Shaping a nanobody against a Halohasta universal stress protein

The target is a nucleotide-binding universal stress protein of the UspA family from Halohasta, or possibly one domain of it: MTSDELLSRPVVPISGPEDAEATYNALVAHTDPADCRPLVLHVIVDTEGSDSINAQYQHANDACEQFKSRAAADGMIVGTEIRYGKPVSETIIDVAEEYNGSSIVFCSRDDGAWFDLLLGGVRTALITKSKRPVVMLPVDEDY

The starting binder is a nanobody, numbered sequentially along its chain: EVQLVESGGGVVQPGGSLRLSCVASRITLSDSFWAWYRQTPGNQRDWLATIVGEDDTFYADSVKGRFTVSRDNAKNTVYLQMNSLRPEDTALYYCRDFYSSYWGQGTLVTVSS

Structure prediction before any mutation:
Amino acid sequence: MTSDELLSRPVVPISGPEDAEATYNALVAHTDPADCRPLVLHVIVDTEGSDSINAQYQHANDACEQFKSRAAADGMIVGTEIRYGKPVSETIIDVAEEYNGSSIVFCSRDDGAWFDLLLGGVRTALITKSKRPVVMLPVDEDY
Amino acid sequence: EVQLVESGGGVVQPGGSLRLSCVASRITLSDSFWAWYRQTPGNQRDWLATIVGEDDTFYADSVKGRFTVSRDNAKNTVYLQMNSLRPEDTALYYCRDFYSSYWGQGTLVTVSS
């Protein structure tokens, strides 16, 4: 599988609006915006405890729309998806099946919320249960 | 912006058939990924089928062989043909364009004797 095929329809989990720009930049460092139709996924996790469901949904929507808005400036077609009520790894696998994603793509950050979610069981479950490639893309950390 | 309107739901006997329609505005169907979902009270939406491009189709195991997704680009319409319906197919049915992120109000299918 070439890099163009691997990143043609990636499912891209993001943790919040703060990740959108860096995730987009990491993605386009490896593929042309015209050749990539990502599905950006935010999974609402009930670990924050203090936020209302409405506030959690708005945070999810802000994250997805920030990525979509940034990508639109370069002509990339972006789908978005918000899910809740199921474990993160199961949700990512389900969405990748529904979208027929070419891969599941994570962008690596030293201090990102997704890095914390990938510790332990989530990473292991994705690697062992996904029938699709799981790809880690580096984020530019020079700043 | 995209608007999606589902229709064609109704009451049908077990073993019967229905065809659902989803009419889209403001986009060309050839550029979109379309999916059908259904939802019962108290549960999340279940994915049923996806159509990509003209006729590249994918189905959930629960409906494979009974349901067929198709499209008519001249009418900006996506269809779900449902055959051999069972009581467990009773649900509110939604279509989805992955790129618009819009969900409609759905169309109700009831399978009962």

The site on the target spans helix residues K68, E97, E98 and Y99, strand residues L39, G79, T80, E81 and R83, and loop residues including R9, R37, I77, V78 and N100. Initially, the binder's Y37, W47 and T50 meet target E98, and its R96 forms a salt bridge with target E81.

All structures and binding outcomes here come from computation, not experiment. Each variant is compared with the template, the best design so far. Residues belong to the binder unless marked as the target's.

Problem: What does Y99F+S100G do in CDR3? Y99 packs on target V78 and hydrogen-bonds through its backbone to target K68, which S100 only grazes.

Solution: The pair is predicted to be severely damaging, leaving no reliable pose. Glycine may loosen the loop, but the two effects cannot be separated.

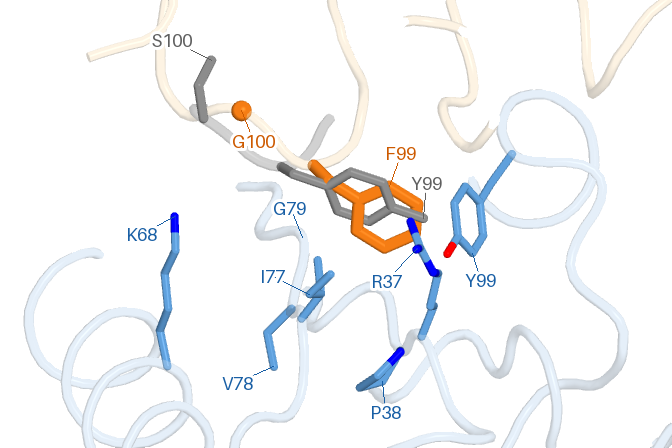
Y99F+S100G near target K68, I77 and V78, with old side chains gray, new ones orange and target residues blue. In every panel, a dashed line is a polar contact in that particular model; some don't hold up in repeat predictions, and the text doesn't count them.

Problem: How does F98M fare? In CDR3, F98 rests on target L39 and shares a backbone hydrogen bond with target T80.

Solution: This single mutation is predicted to be highly damaging, and the binder finds no convincing placement. Methionine is hydrophobic too, so the ring's rigid shape probably matters.

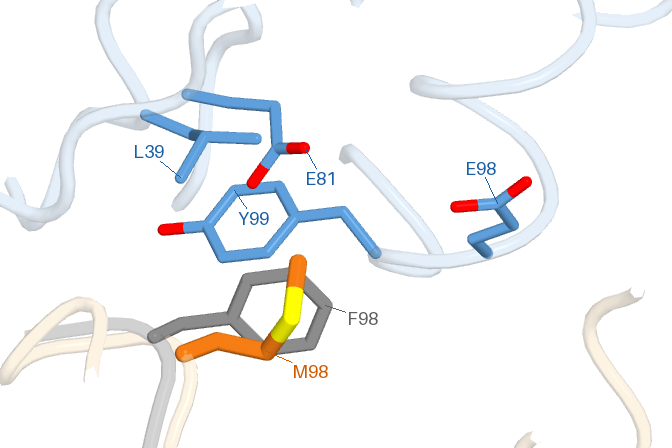
F98M beside target L39, E81, E98 and Y99.

Problem: What about F58H+F98G+S101G? F58 in CDR2 packs on target N100, F98 lies on target L39, and S101 in CDR3 brushes target T80.

Solution: The predicted damage is heavy, again without a dependable pose. Losing the F98 ring may be enough, though the other mutations could contribute.

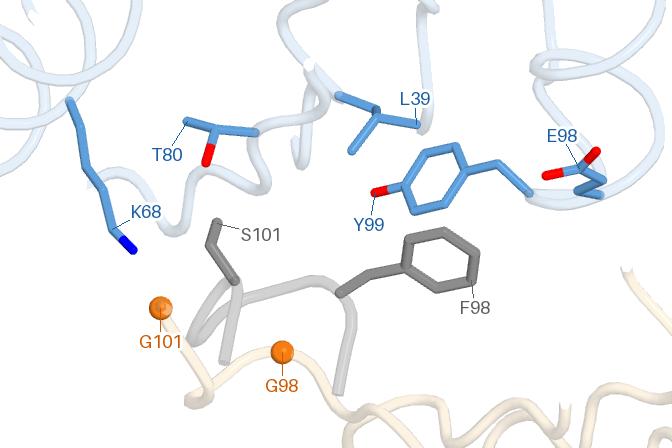
F98G+S101G laid onto the template's pose, near target L39, K68 and T80.

Problem: What follows from F58N+Y99V? The original rings lie against target N100 and V78, respectively.

Solution: The pair is predicted to be advantageous and becomes the template. N58 still packs on target N100 and adds a hydrogen bond to the backbone of target E97, while V99 keeps the bond to target K68. In CDR2, V52 now packs on target R9 and D56 forms a salt bridge with it. Smaller side chains may let the binder settle closer, though neither mutation earns the credit alone.

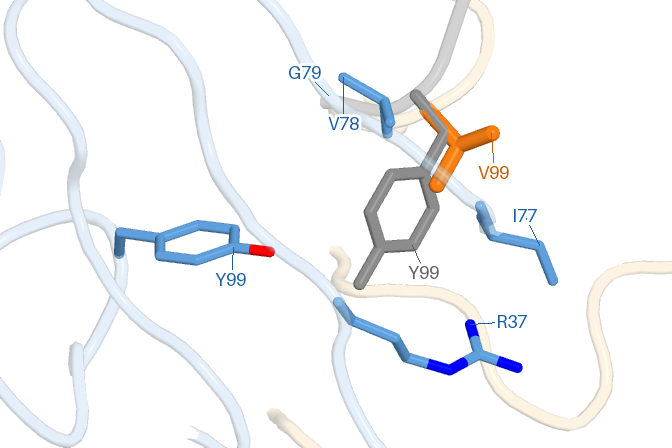
Y99V near target R37, I77 and V78.

Problem: What is the effect of D56H? Besides its salt bridge to target R9, D56 hydrogen-bonds to target N100.

Solution: It is predicted to be tolerated, with no real gain, so the template stays. H56 hydrogen-bonds to target S3 and packs on target S3 and R9, perhaps offsetting the lost bonds.

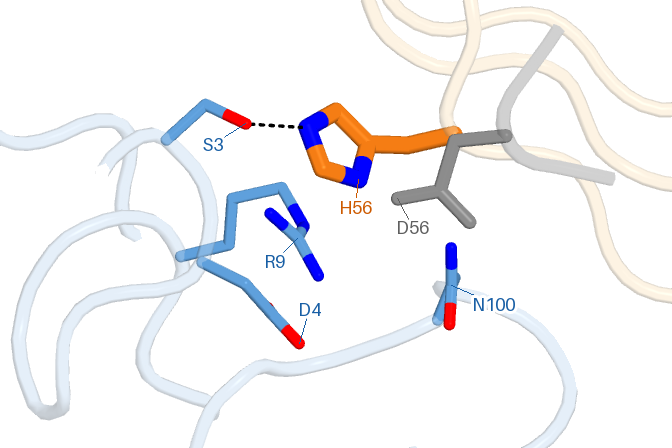
D56H among target S3, D4, R9 and N100.

Problem: How does F98I compare? In this template, F98 packs on target L39 and E81.

Solution: Isoleucine is predicted to be damaging. It packs on target Y99 instead, and framework W47 loses touch with target E97. A short, branched side chain apparently cannot cover the same surface.

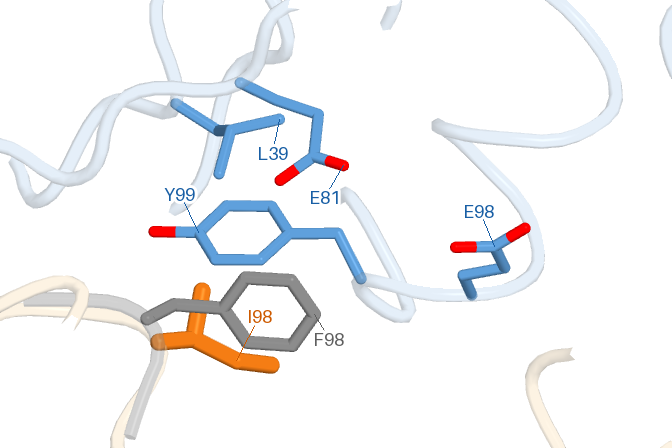
F98I near target L39, E81 and Y99.

Problem: What happens with D31K+F98N? D31 in CDR1 skims target R37, while F98 covers target L39 and E81.

Solution: Together they are predicted to be very damaging, and no trustworthy pose emerges. Polar asparagine likely suits target L39 poorly, and lysine may repel target R37.

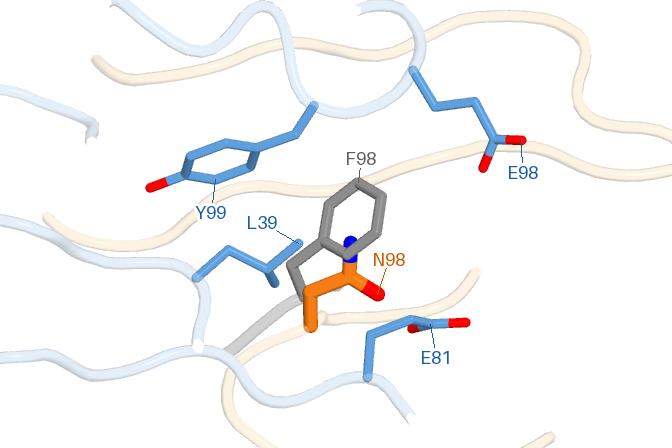
F98N near target L39, E81 and E98.

Problem: And D31W+F98Y, which alters that same light contact with target R37 and that same packing on target L39 and E81?

Solution: This combination is predicted to be damaging. W31 packs on target R37 and makes a backbone hydrogen bond to it. Y98 stays on target L39, and both it and R96 bond to the backbone of target T80, but W47 leaves target E97. The contacts do not clearly explain the decline.

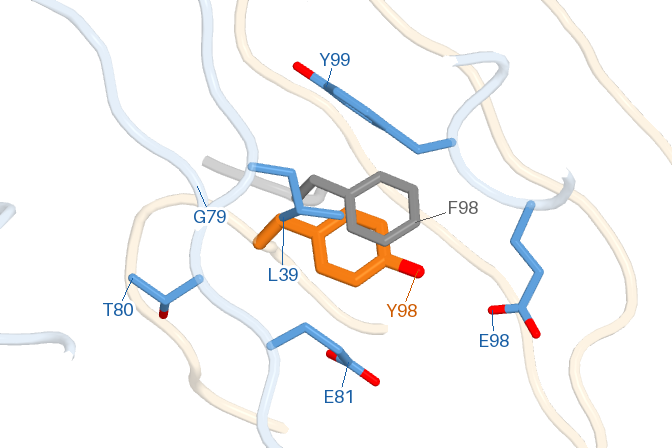
F98Y beside target L39, T80 and E81.

Problem: Where does D31W+F98L+S101Y lead? D31 grazes target R37, F98 rests on target L39 and E81, and S101 hydrogen-bonds to target T80.

Solution: The predicted effect is strongly damaging. W31 packs on target R37, L98 on target Y99 and Y101 on target I82, and L98 bonds to target T80. However, Y37 swaps its hydrogen bond from target E98 to target Y99, while F33 and W47 lose packing. The new contacts seem to come at the expense of the core.

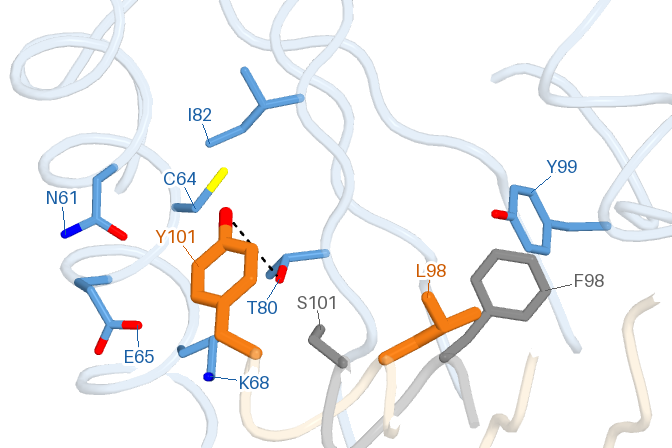
F98L+S101Y near target T80, I82 and Y99.

Problem: What does D56N+S101P change? D56 bonds to target R9 and N100, and S101 to target T80.

Solution: The pair is predicted to be neutral and is not kept. N56 merely packs on target R9, and P101 hardly reaches target T80, suggesting that the lost polar bonds are dispensable.

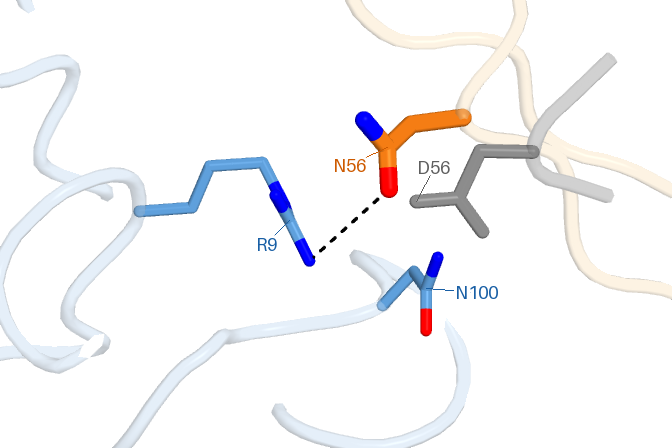
D56N beside target R9 and N100.

Problem: What comes of F33I in CDR1? F33 packs on target R37 and Y99.

Solution: This mutation is predicted to be strongly advantageous and is carried forward. I33 keeps target Y99 and trades target R37 for target R9, while F98 gains packing on target E98. The compact hydrophobic side chain probably improves the fit, enough to outweigh R96 approaching the like-charged target R83.

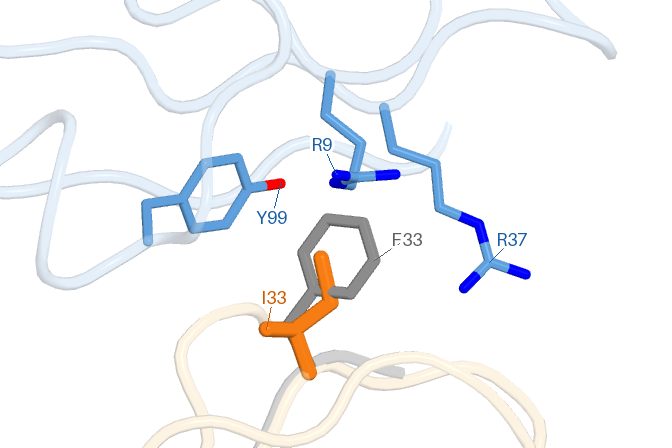
F33I among target R9, R37 and Y99.

Problem: How does W34M+D56S+V99L perform? W34 in CDR1 has no lasting target contact, and D56 bonds to target R9 and N100. V99 packs on target I77 and bonds through its backbone to target K68.

Solution: The trio is predicted to be advantageous, and all three enter the template. M34 remains out of contact, S56 keeps the bond to target N100, and L99 packs across target R37, I77 and Y99. Leucine's longer reach is a plausible reason, though it is not tested alone.

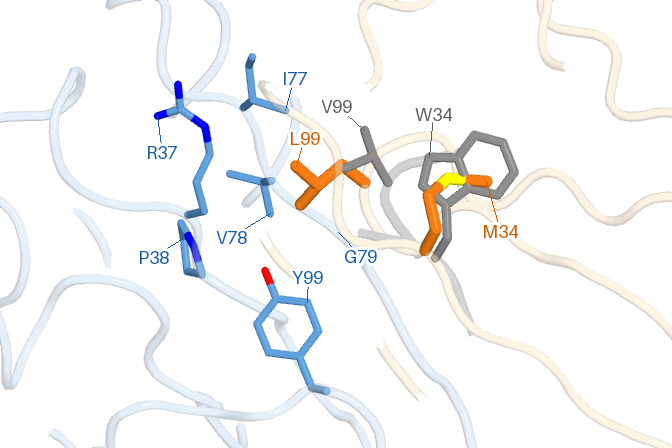
V99L+W34M, with target R37, I77 and Y99.

Problem: What results from V52D+F98G+S101R? V52 packs on target R9 and F98 on target L39, E98 and Y99, while S101 brushes target K68 and T80.

Solution: The set is predicted to be badly damaging. D52 forms a salt bridge with target R9 and R101 bonds to target T80, but G98 scarcely meets target L39. The pose shifts, and L99 leaves target R37 and I77. New polar bonds apparently cannot replace that packing.

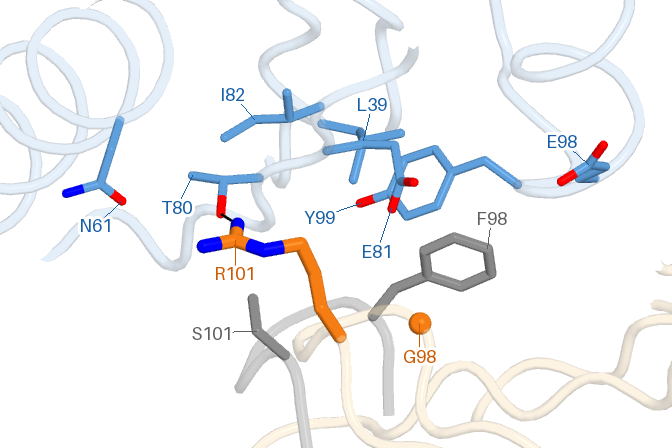
F98G+S101R near target L39, T80 and E81.

Problem: Does E54D matter? E54 in CDR2 makes no persistent contact with the target.

Solution: It is predicted to be tolerated without benefit, leaving the template unchanged. D54 also stays clear of the target, which likely explains this, although S56 loses its bond to target N100.

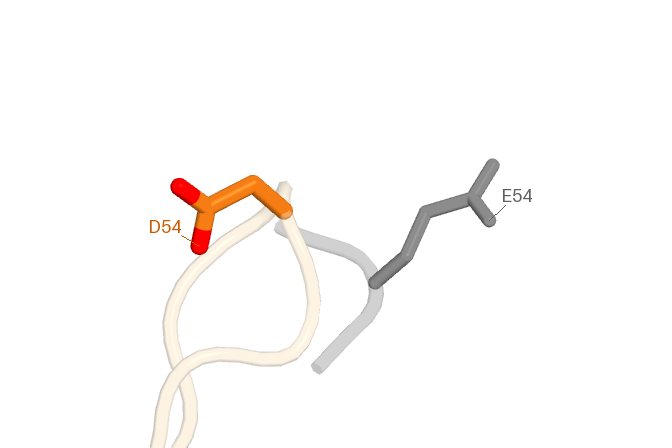
E54D, with no target residue close enough to draw.

Problem: What does N58G+L99I+S101L bring? N58 hydrogen-bonds to target E97 and packs on target N100. L99 spans target R37, I77 and Y99, and S101 grazes target K68 and T80.

Solution: The prediction is sharply damaging. G58 loses its contacts, and I99 retains only target I77. L101 packs on target T80 and D31 gains a backbone bond to target R37, probably too little to repay two weakened anchors.

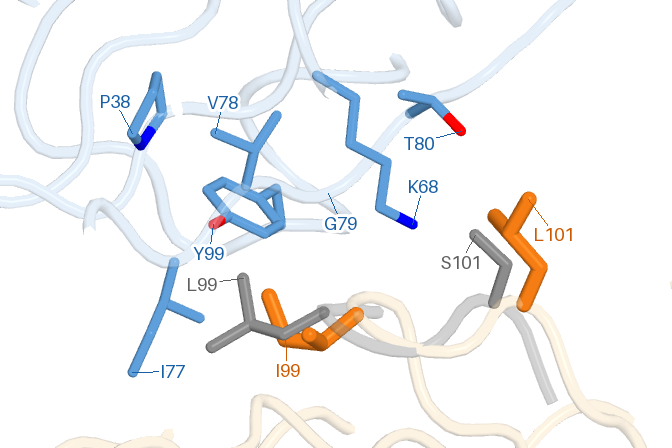
L99I+S101L near target K68, I77 and T80.

Problem: How does I33F+T50R+N58Y turn out? I33 packs on target R9 and Y99. In CDR2, T50 bonds to the backbone of target E98, and N58 engages target E97 and N100.

Solution: These are predicted to be deeply damaging, with no credible pose. All three side chains grow, so crowding is plausible, and I33F undoes an earlier gain.

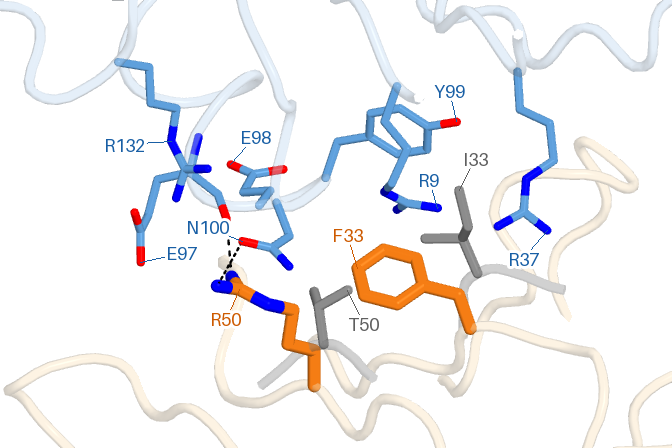
T50R+I33F near target R9, E97, E98 and Y99.

The best design carries F33I+W34M+D56S+N58 in place of F58, together with L99 in place of Y99. It has a confidently modelled interface and is predicted to bind far better than the start: EVQLVESGGGVVQPGGSLRLSCVASRITLSDSIMAWYRQTPGNQRDWLATIVGEDSTNYADSVKGRFTVSRDNAKNTVYLQMNSLRPEDTALYYCRDFLSSYWGQGTLVTVSS

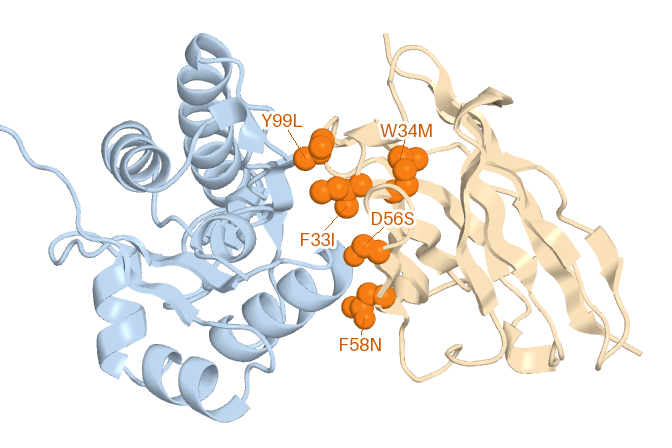
The final complex, with the target pale blue, the binder pale orange and side chains differing from the start as orange spheres.

For this target, the predictions favor phenylalanine at binder position 98, against target L39, E98 and Y99. They favor compact, hydrophobic I33 between target R9 and Y99, the clearest single gain. With less direct evidence, they favor L99 across target R37, I77 and Y99, and small, polar N58 bonding to target E97. Y37, W47 and T50 hold target E98, V52 packs on target R9, and R96 pairs with target E81, though none is tested alone.

Position 56 accepts several polar side chains, and position 54 takes either acid. The predictions argue against replacing F98, enlarging positions 33, 50 and 58 together, or giving up central packing for new bonds at the edge.